# Side-chain requirements of a minibinder against an Actinomycetota thioesterase domain

A protein surface made largely of loops and short stretches of strand poses a mixed chemical problem. Nonpolar side chains lie beside charges and peptide groups, and a partner cannot easily cover one kind without taking water from the others. The site considered here, on a thioesterase domain-containing protein from Actinomycetota, is such a surface.

Target sequence: MLEGYPVVVDIVVQWGDMDCLGHVNNIVYLQYFETARIEYLMRLGLDPPGPKWRDAGLIVASVSCDYKLPVVFPDSVSVGARVTAIGENRVLMQHATASQKLGKVVAEGEVILVSYNYATLRPVPLRSDWRDAILALEGQELPALPPRARLSCVVK

Starting 64-residue minibinder: YSEFERLFREILDFARENGMEEQYEDYLEYFRQALENADSLSEEEVRKVIEQMEDFLEYLKEQQ

All structures and binding outcomes described here are computational predictions, and none has been measured. Each step makes one or more swaps in the binder and is compared with the working design, the best one up to that point.

## Helices 2 and 3 at the target's His23 and Lys68 loops

Step 1, p.Glu45Lys/p.Lys48Asn, is predicted to strengthen binding and becomes the working design. The starting binder cannot be placed reliably on the target, so there are no earlier contacts to compare. In helix 3, binder Lys45 now hydrogen-bonds to target His23, while binder Asn48 only grazes target Asn26 and Tyr67. Either swap, or both, may account for the gain.

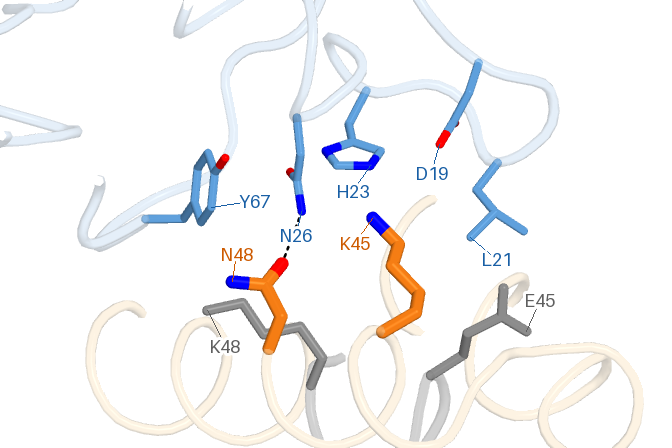
The p.Glu45Lys/p.Lys48Asn swaps, with old side chains in gray, new ones in orange and target Asp19, Leu21, His23, Asn26 and Tyr67 in blue. Throughout, dashed lines are the polar contacts of just the one model drawn; only those that persist from model to model count as bonds in the text.

Step 2, p.Tyr30Phe/p.Gln33Asn in helix 2, is expected to help and is carried forward. Binder Phe30 keeps the tyrosine's contacts with target Leu21, His23 and Pro70, and adds Gly22. Where binder Gln33 hardly reaches target Leu21, the shorter Asn33 rests against it and hydrogen-bonds to its backbone. The pair plausibly fits this loop more closely.

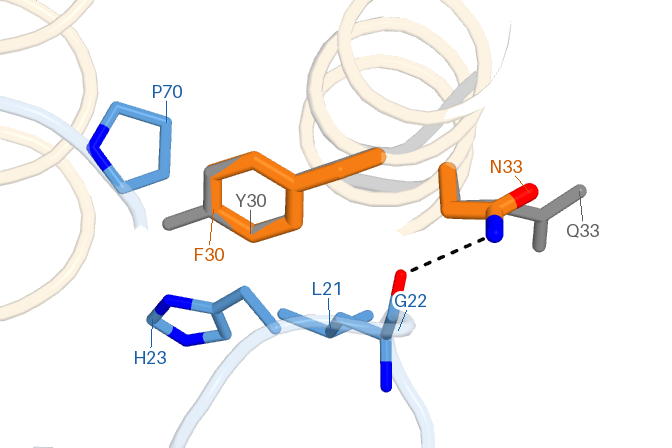
The p.Tyr30Phe/p.Gln33Asn swaps beside target Leu21, Gly22, His23 and Pro70.

With p.Asp55Asn in step 3, computed binding goes up, and the swap is kept. On helix 3, the aspartate lies against target Lys68 and Leu69; the asparagine retains the Leu69 contact and hydrogen-bonds to the Lys68 backbone. An amide can donate a hydrogen bond where a carboxylate cannot, which may explain the preference. Binder Asn48 also gains a bond to the target Tyr67 backbone and binder Gln52 reaches target Lys68, although binder Lys45 loses a salt bridge to target Asp19.

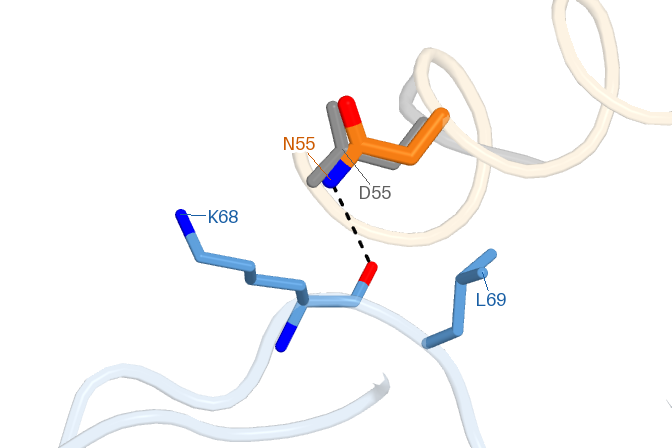
The p.Asp55Asn swap beside target Lys68 and Leu69.

## The binder's outer surface

Step 4, p.Tyr1Pro, gives a predicted gain and joins the working design. Neither residue at the binder's N-terminus makes a lasting contact with the target, so the contacts do not explain the result.

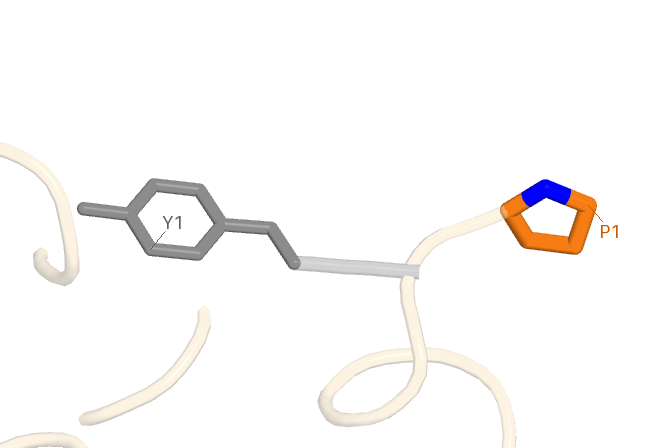
The p.Tyr1Pro swap, with the old binder laid onto the new pose and no target residue near enough to draw.

Step 5, p.Asp39Glu, leaves computed binding about the same and is not retained. This helix 2 position has no persistent target contact with either side chain, and the extra methylene preserves the charge.

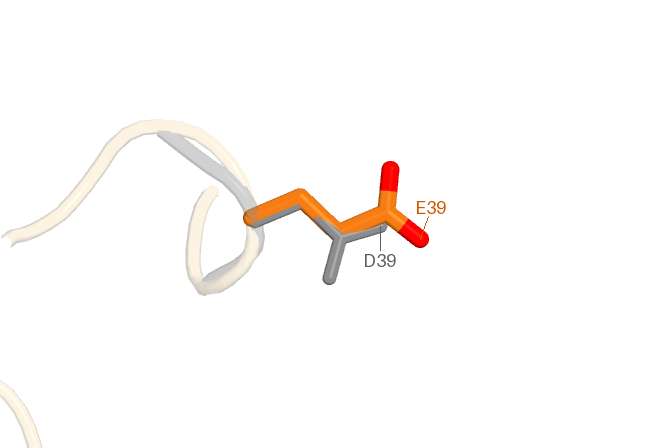
The p.Asp39Glu swap, with no target residue near enough to draw.

## Helix 3 along target Tyr67 to Pro70

Step 6, p.Asn55Tyr, is predicted to be severely damaging and is set aside. The tyrosine lies against target Lys68 and Leu69 but lacks the asparagine's backbone hydrogen bond. On helix 2, binder Phe30 loses target Gly22, and binder Asn33 loses both its bond and its packing with target Leu21. The bulky ring may shift the whole binder.

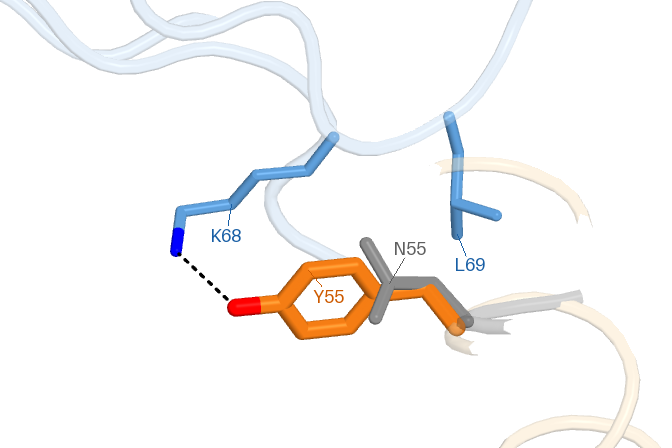
The p.Asn55Tyr swap beside target Lys68 and Leu69.

In step 7, p.Lys45Ala/p.Asn48His is expected to hurt, and the working design stands. Hydrogen bonds to target His23 and the Tyr67 backbone disappear, and neither new residue engages the target steadily. Target Leu21 meanwhile trades its contact with binder Leu41 for one with binder Asn37. Losing both polar links is a likely cause, though the two swaps cannot be weighed separately.

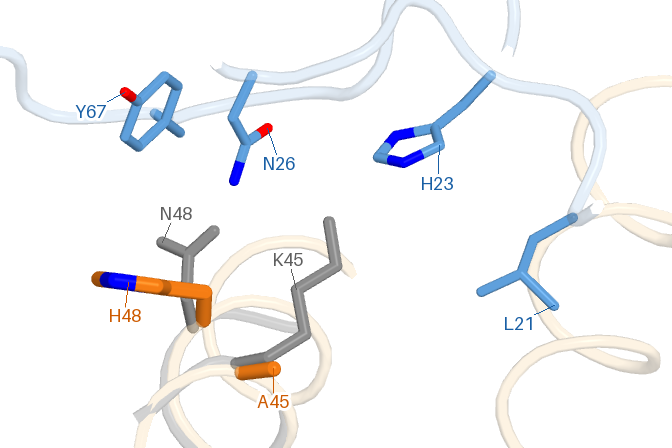
The p.Lys45Ala/p.Asn48His swaps with target Leu21, His23, Asn26 and Tyr67.

Step 8, p.Phe31Ile/p.Asn55Leu, brings a large predicted loss and is discarded. In the working design, binder Phe31 sits against target Pro70 and binder Asn55 bonds to the target Lys68 backbone; the variant has no dependable placement. Leucine cannot make that bond, which fits step 6, but removing the aromatic ring may also matter.

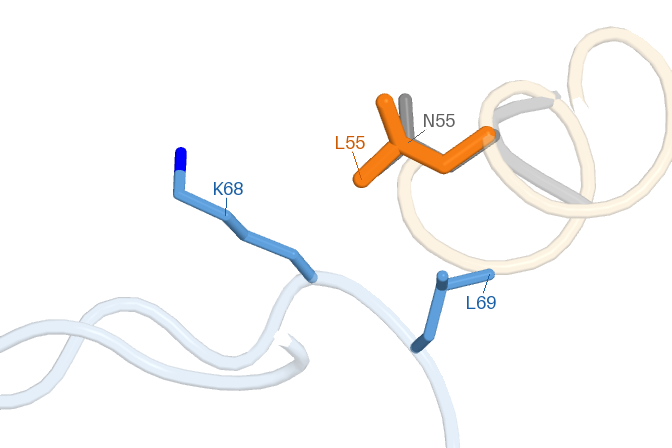
The p.Asn55Leu swap near target Lys68 and Leu69, with the variant laid onto the earlier design's pose.

## The flanks at target Leu21, Val72 and Leu102

Step 9, p.Asp26Pro/p.Ala34Lys, is predicted to weaken binding and is not kept. Binder Pro26 preserves the contact with target Val72, while binder Lys34 gives up alanine's marginal contact with target Leu21. Binder Phe30 loses target Leu21 and Gly22, and binder Asn33 loses its backbone bond. A new hydrogen bond from binder Tyr27 to target Lys101 and a salt bridge from binder Glu51 to target Lys68 do not compensate. Either the proline or the larger lysine could be disturbing the fit of helix 2.

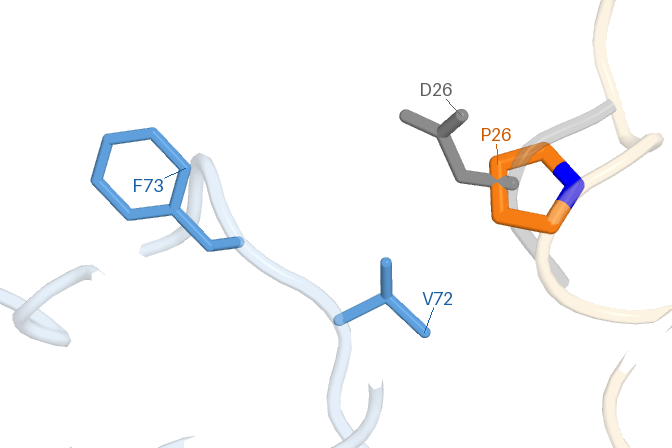
The p.Asp26Pro swap beside target Val72 and Phe73.

After p.Leu41Asn in step 10, computed binding goes down, so leucine stays. From a binder loop, Leu41 meets target Leu21, whereas asparagine holds no stable contact. Binder Asn37 comes against target Leu21 instead, apparently a poor substitute for a pairing of two nonpolar side chains.

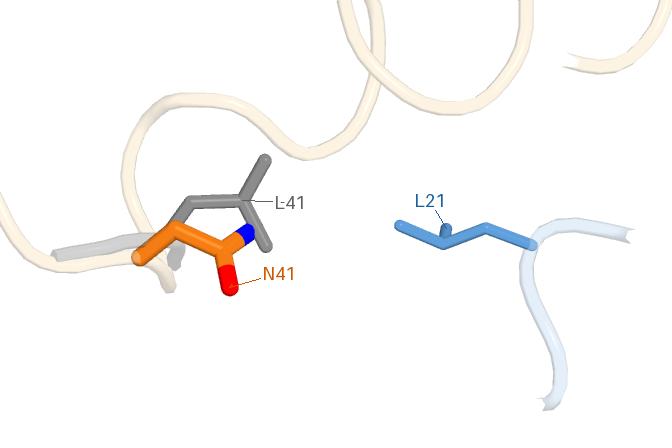
The p.Leu41Asn swap with target Leu21.

Step 11, p.Tyr27Gly/p.Tyr59Phe, is expected to hurt greatly and is dropped. Beforehand, binder Tyr27 spans target Pro70, Val72, Lys101 and Leu102, while binder Tyr59 lies against target Leu102 and Lys104 and hydrogen-bonds to the Leu102 backbone. The variant yields no trustworthy arrangement with the target. Glycine removes a broad packing surface and tends to destabilize helices, and phenylalanine removes a hydroxyl; this step alone cannot separate the effects.

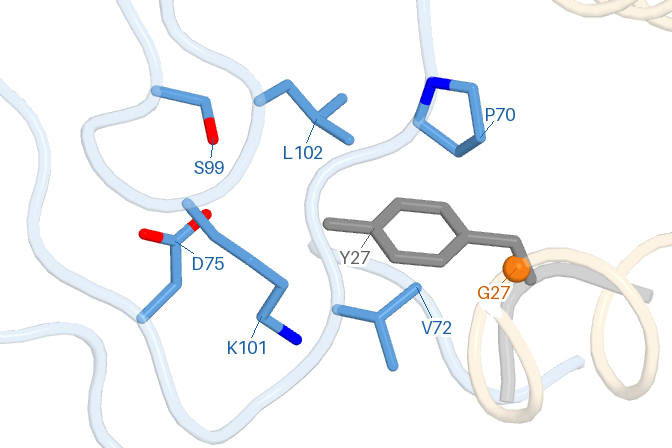
The p.Tyr27Gly swap with target Pro70, Val72, Asp75, Ser99, Lys101 and Leu102.

Step 12, p.Tyr59Phe alone, is predicted to be tolerated, with too little change to replace the working design. The backbone bond goes, but the ring stays against target Leu102 and Lys104. Binder Tyr24 picks up target Leu102, and binder Glu44 picks up target Lys156. The hydroxyl thus appears dispensable, pointing to p.Tyr27Gly as the main cause of the loss in step 11.

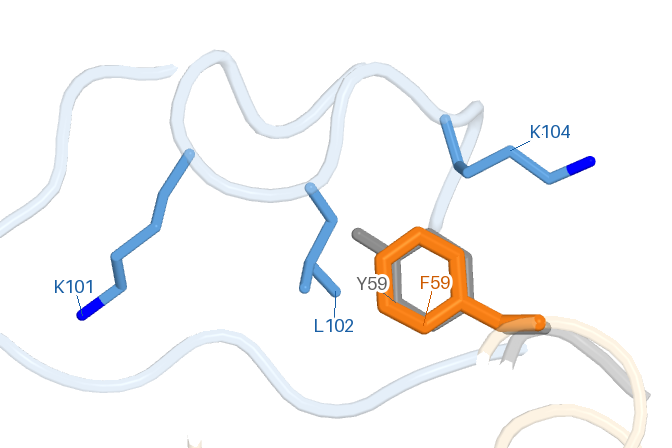
The p.Tyr59Phe swap beside target Lys101, Leu102 and Lys104.

## The center around target Tyr67 and Leu69

Step 13, p.Asn48Ile, is predicted to be roughly neutral and is not adopted. Packing against target Tyr67 replaces the hydrogen bond to its backbone, while binder Gln52 loses contact with that tyrosine. Binder Asn37 reaches target Leu21, and binder Lys45 regains its salt bridge to target Asp19. These exchanges seem to balance.

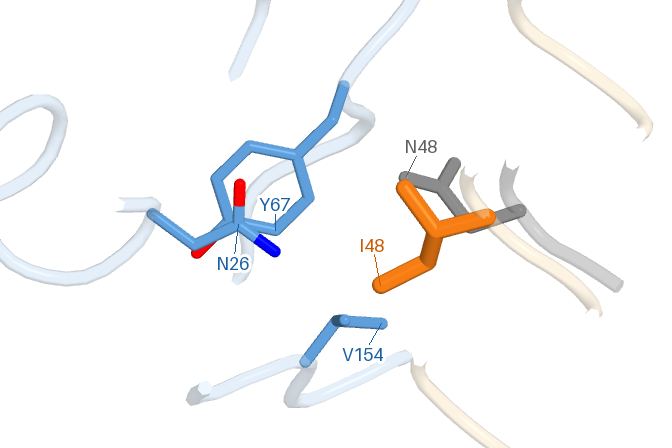
The p.Asn48Ile swap with target Asn26, Tyr67 and Val154.

With p.Gln52Lys in step 14, computed binding goes down sharply, and glutamine is retained. Binder Gln52 lies along target Tyr67, Lys68, Leu69 and Pro70. Lysine loses the Lys68 contact and hydrogen-bonds to target His23, while binder Lys45 and Asn48 lose their respective bonds to target His23 and the Tyr67 backbone. A positive charge in this enclosed position may be costly to bury and may displace neighboring polar groups.

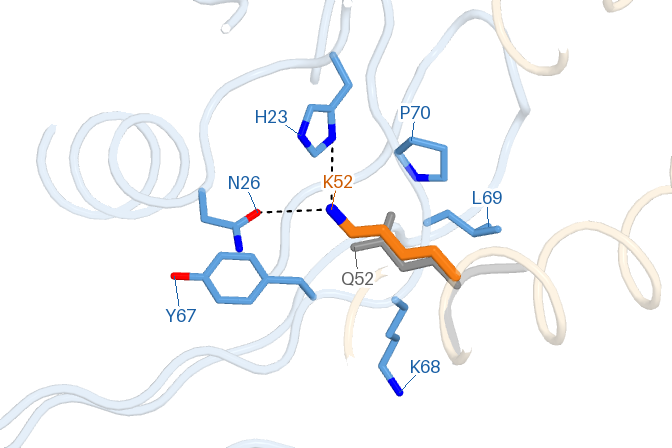
The p.Gln52Lys swap among target His23, Asn26, Tyr67, Lys68, Leu69 and Pro70.

Step 15, p.Tyr27Asp/p.Phe56Val, is predicted to be highly damaging and goes no further. It removes the binder ring that covers target Pro70, Val72, Lys101 and Leu102, along with the one on target Leu69, and the binder can no longer be positioned with confidence. Smaller side chains, one of them charged, probably cover this nonpolar surface poorly, although their separate costs are unknown.

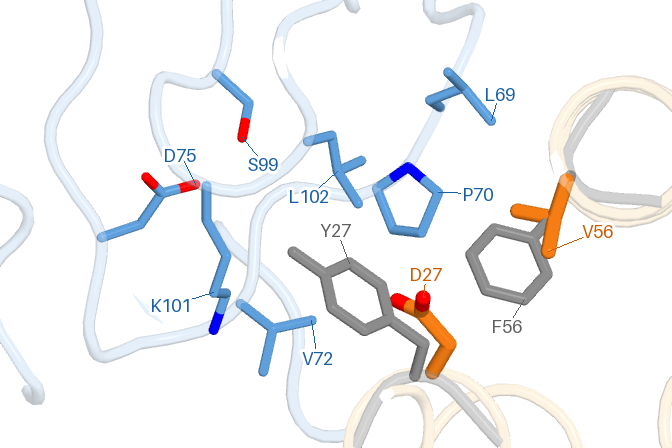
The p.Tyr27Asp/p.Phe56Val variant laid onto the earlier design's pose, near target Leu69, Pro70, Val72, Lys101 and Leu102.

Step 16, p.Asn48Leu/p.Phe56Tyr, produces a large predicted loss and is rejected. Binder Leu48 packs against target Tyr67 in place of the backbone bond, and binder Tyr56 still meets target Leu69. Other contacts rearrange: binder Tyr27, Phe30 and Gln52 lose packing with target Lys101, Gly22 and Tyr67, respectively. Binder Tyr27 and Gln52 gain bonds to the backbone of target Pro70 and Tyr67, and binder Asp26 forms a salt bridge with target Lys101. Since isoleucine is tolerated at binder position 48, the added hydroxyl at 56 is the likelier cause, but neither swap is tested alone.

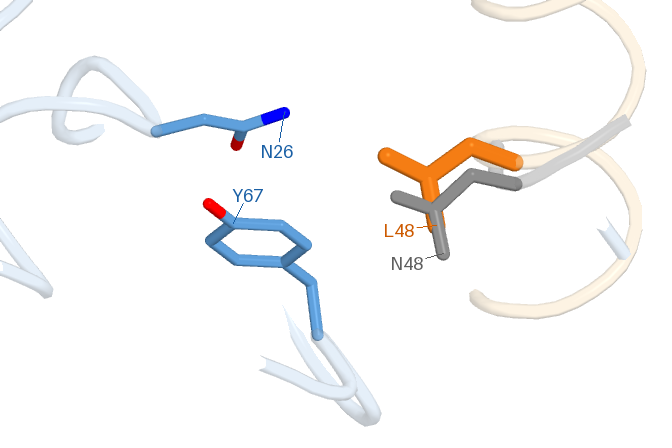
The p.Asn48Leu swap beside target Asn26 and Tyr67.

## Helix 2 opposite target Leu21 to His23

Step 17, p.Glu29Arg, makes little difference to computed binding, and the working design is unchanged. The glutamate only brushes target Leu21 and the arginine has no consistent partner, which may be why reversing the charge is tolerated.

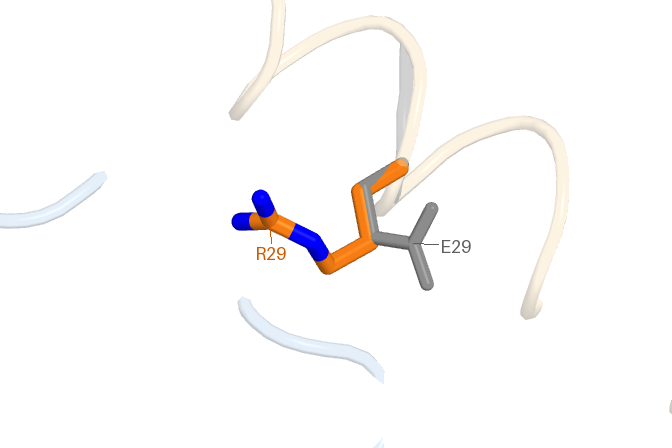
The p.Glu29Arg swap, with no target residue near enough to draw.

Step 18, p.Tyr27Met/p.Phe30Trp, is predicted to weaken binding greatly and is not carried forward. Binder Met27 keeps target Pro70 and Val72 but loses Lys101 and Leu102. Binder Trp30 retains the phenylalanine's contacts and adds a hydrogen bond to target His23, yet binder Asn33 and Leu41 both let go of target Leu21. Reduced coverage by methionine, crowding by the indole, or both could be responsible.

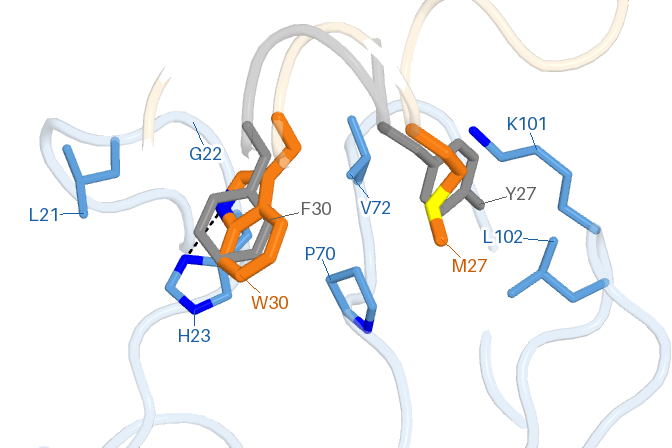
The p.Tyr27Met/p.Phe30Trp swaps with target Leu21, Gly22, His23, Pro70, Val72, Lys101 and Leu102.

## The interface as a whole

The best design is the one reached in step 4, carrying p.Tyr1Pro/p.Tyr30Phe/p.Gln33Asn/p.Glu45Lys/p.Lys48Asn/p.Asp55Asn. Its predicted binding is far better than that of the start, and its interface is modelled with confidence.

Final sequence: PSEFERLFREILDFARENGMEEQYEDYLEFFRNALENADSLSEEKVRNVIEQMENFLEYLKEQQ

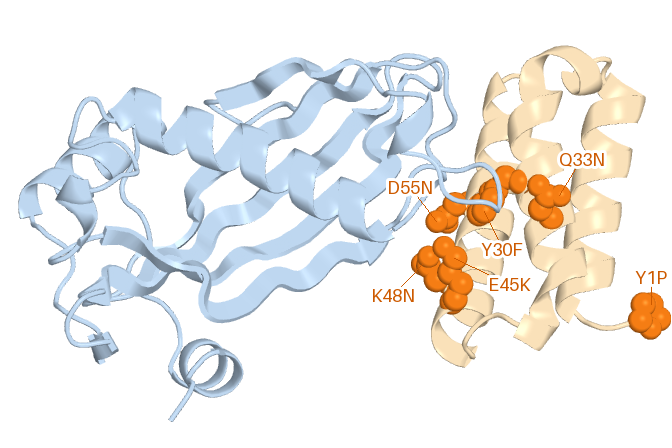
The whole final complex, with the target in pale blue, the binder in pale orange and side chains that differ from the start as orange spheres.

The predictions favor a binder that covers the target's nonpolar loop residues with closely fitted side chains. Binder Tyr27 bridges target Pro70, Val72 and Leu102, and binder Leu41 supplies a nonpolar partner for target Leu21. Binder Phe30, Phe31 and Phe56 complete the cover over target Leu21, Pro70 and Leu69, though the evidence for these rings comes only from paired swaps. At binder position 59, either tyrosine or phenylalanine serves.

Among polar residues, the predictions favor neutral amides in the binder: Asn55 at the target Lys68 backbone, Gln52 at the center and, with less certainty, Asn33 at the target Leu21 backbone. Binder Lys45, facing target His23, is favored together with binder Asn48, which isoleucine can replace. Binder Pro1 is preferred for no evident reason, and positions 29 and 39 tolerate the swaps tried.

The predictions disfavor aspartate or a bulky ring at binder position 55, lysine at 52, a small polar residue at 41 and loss of the ring at 27, and they suggest caution in enlarging the rings at 30 and 56. A new hydrogen bond or salt bridge is not expected to help when it comes at the expense of the fit along target Leu21 to His23 and Tyr67 to Pro70.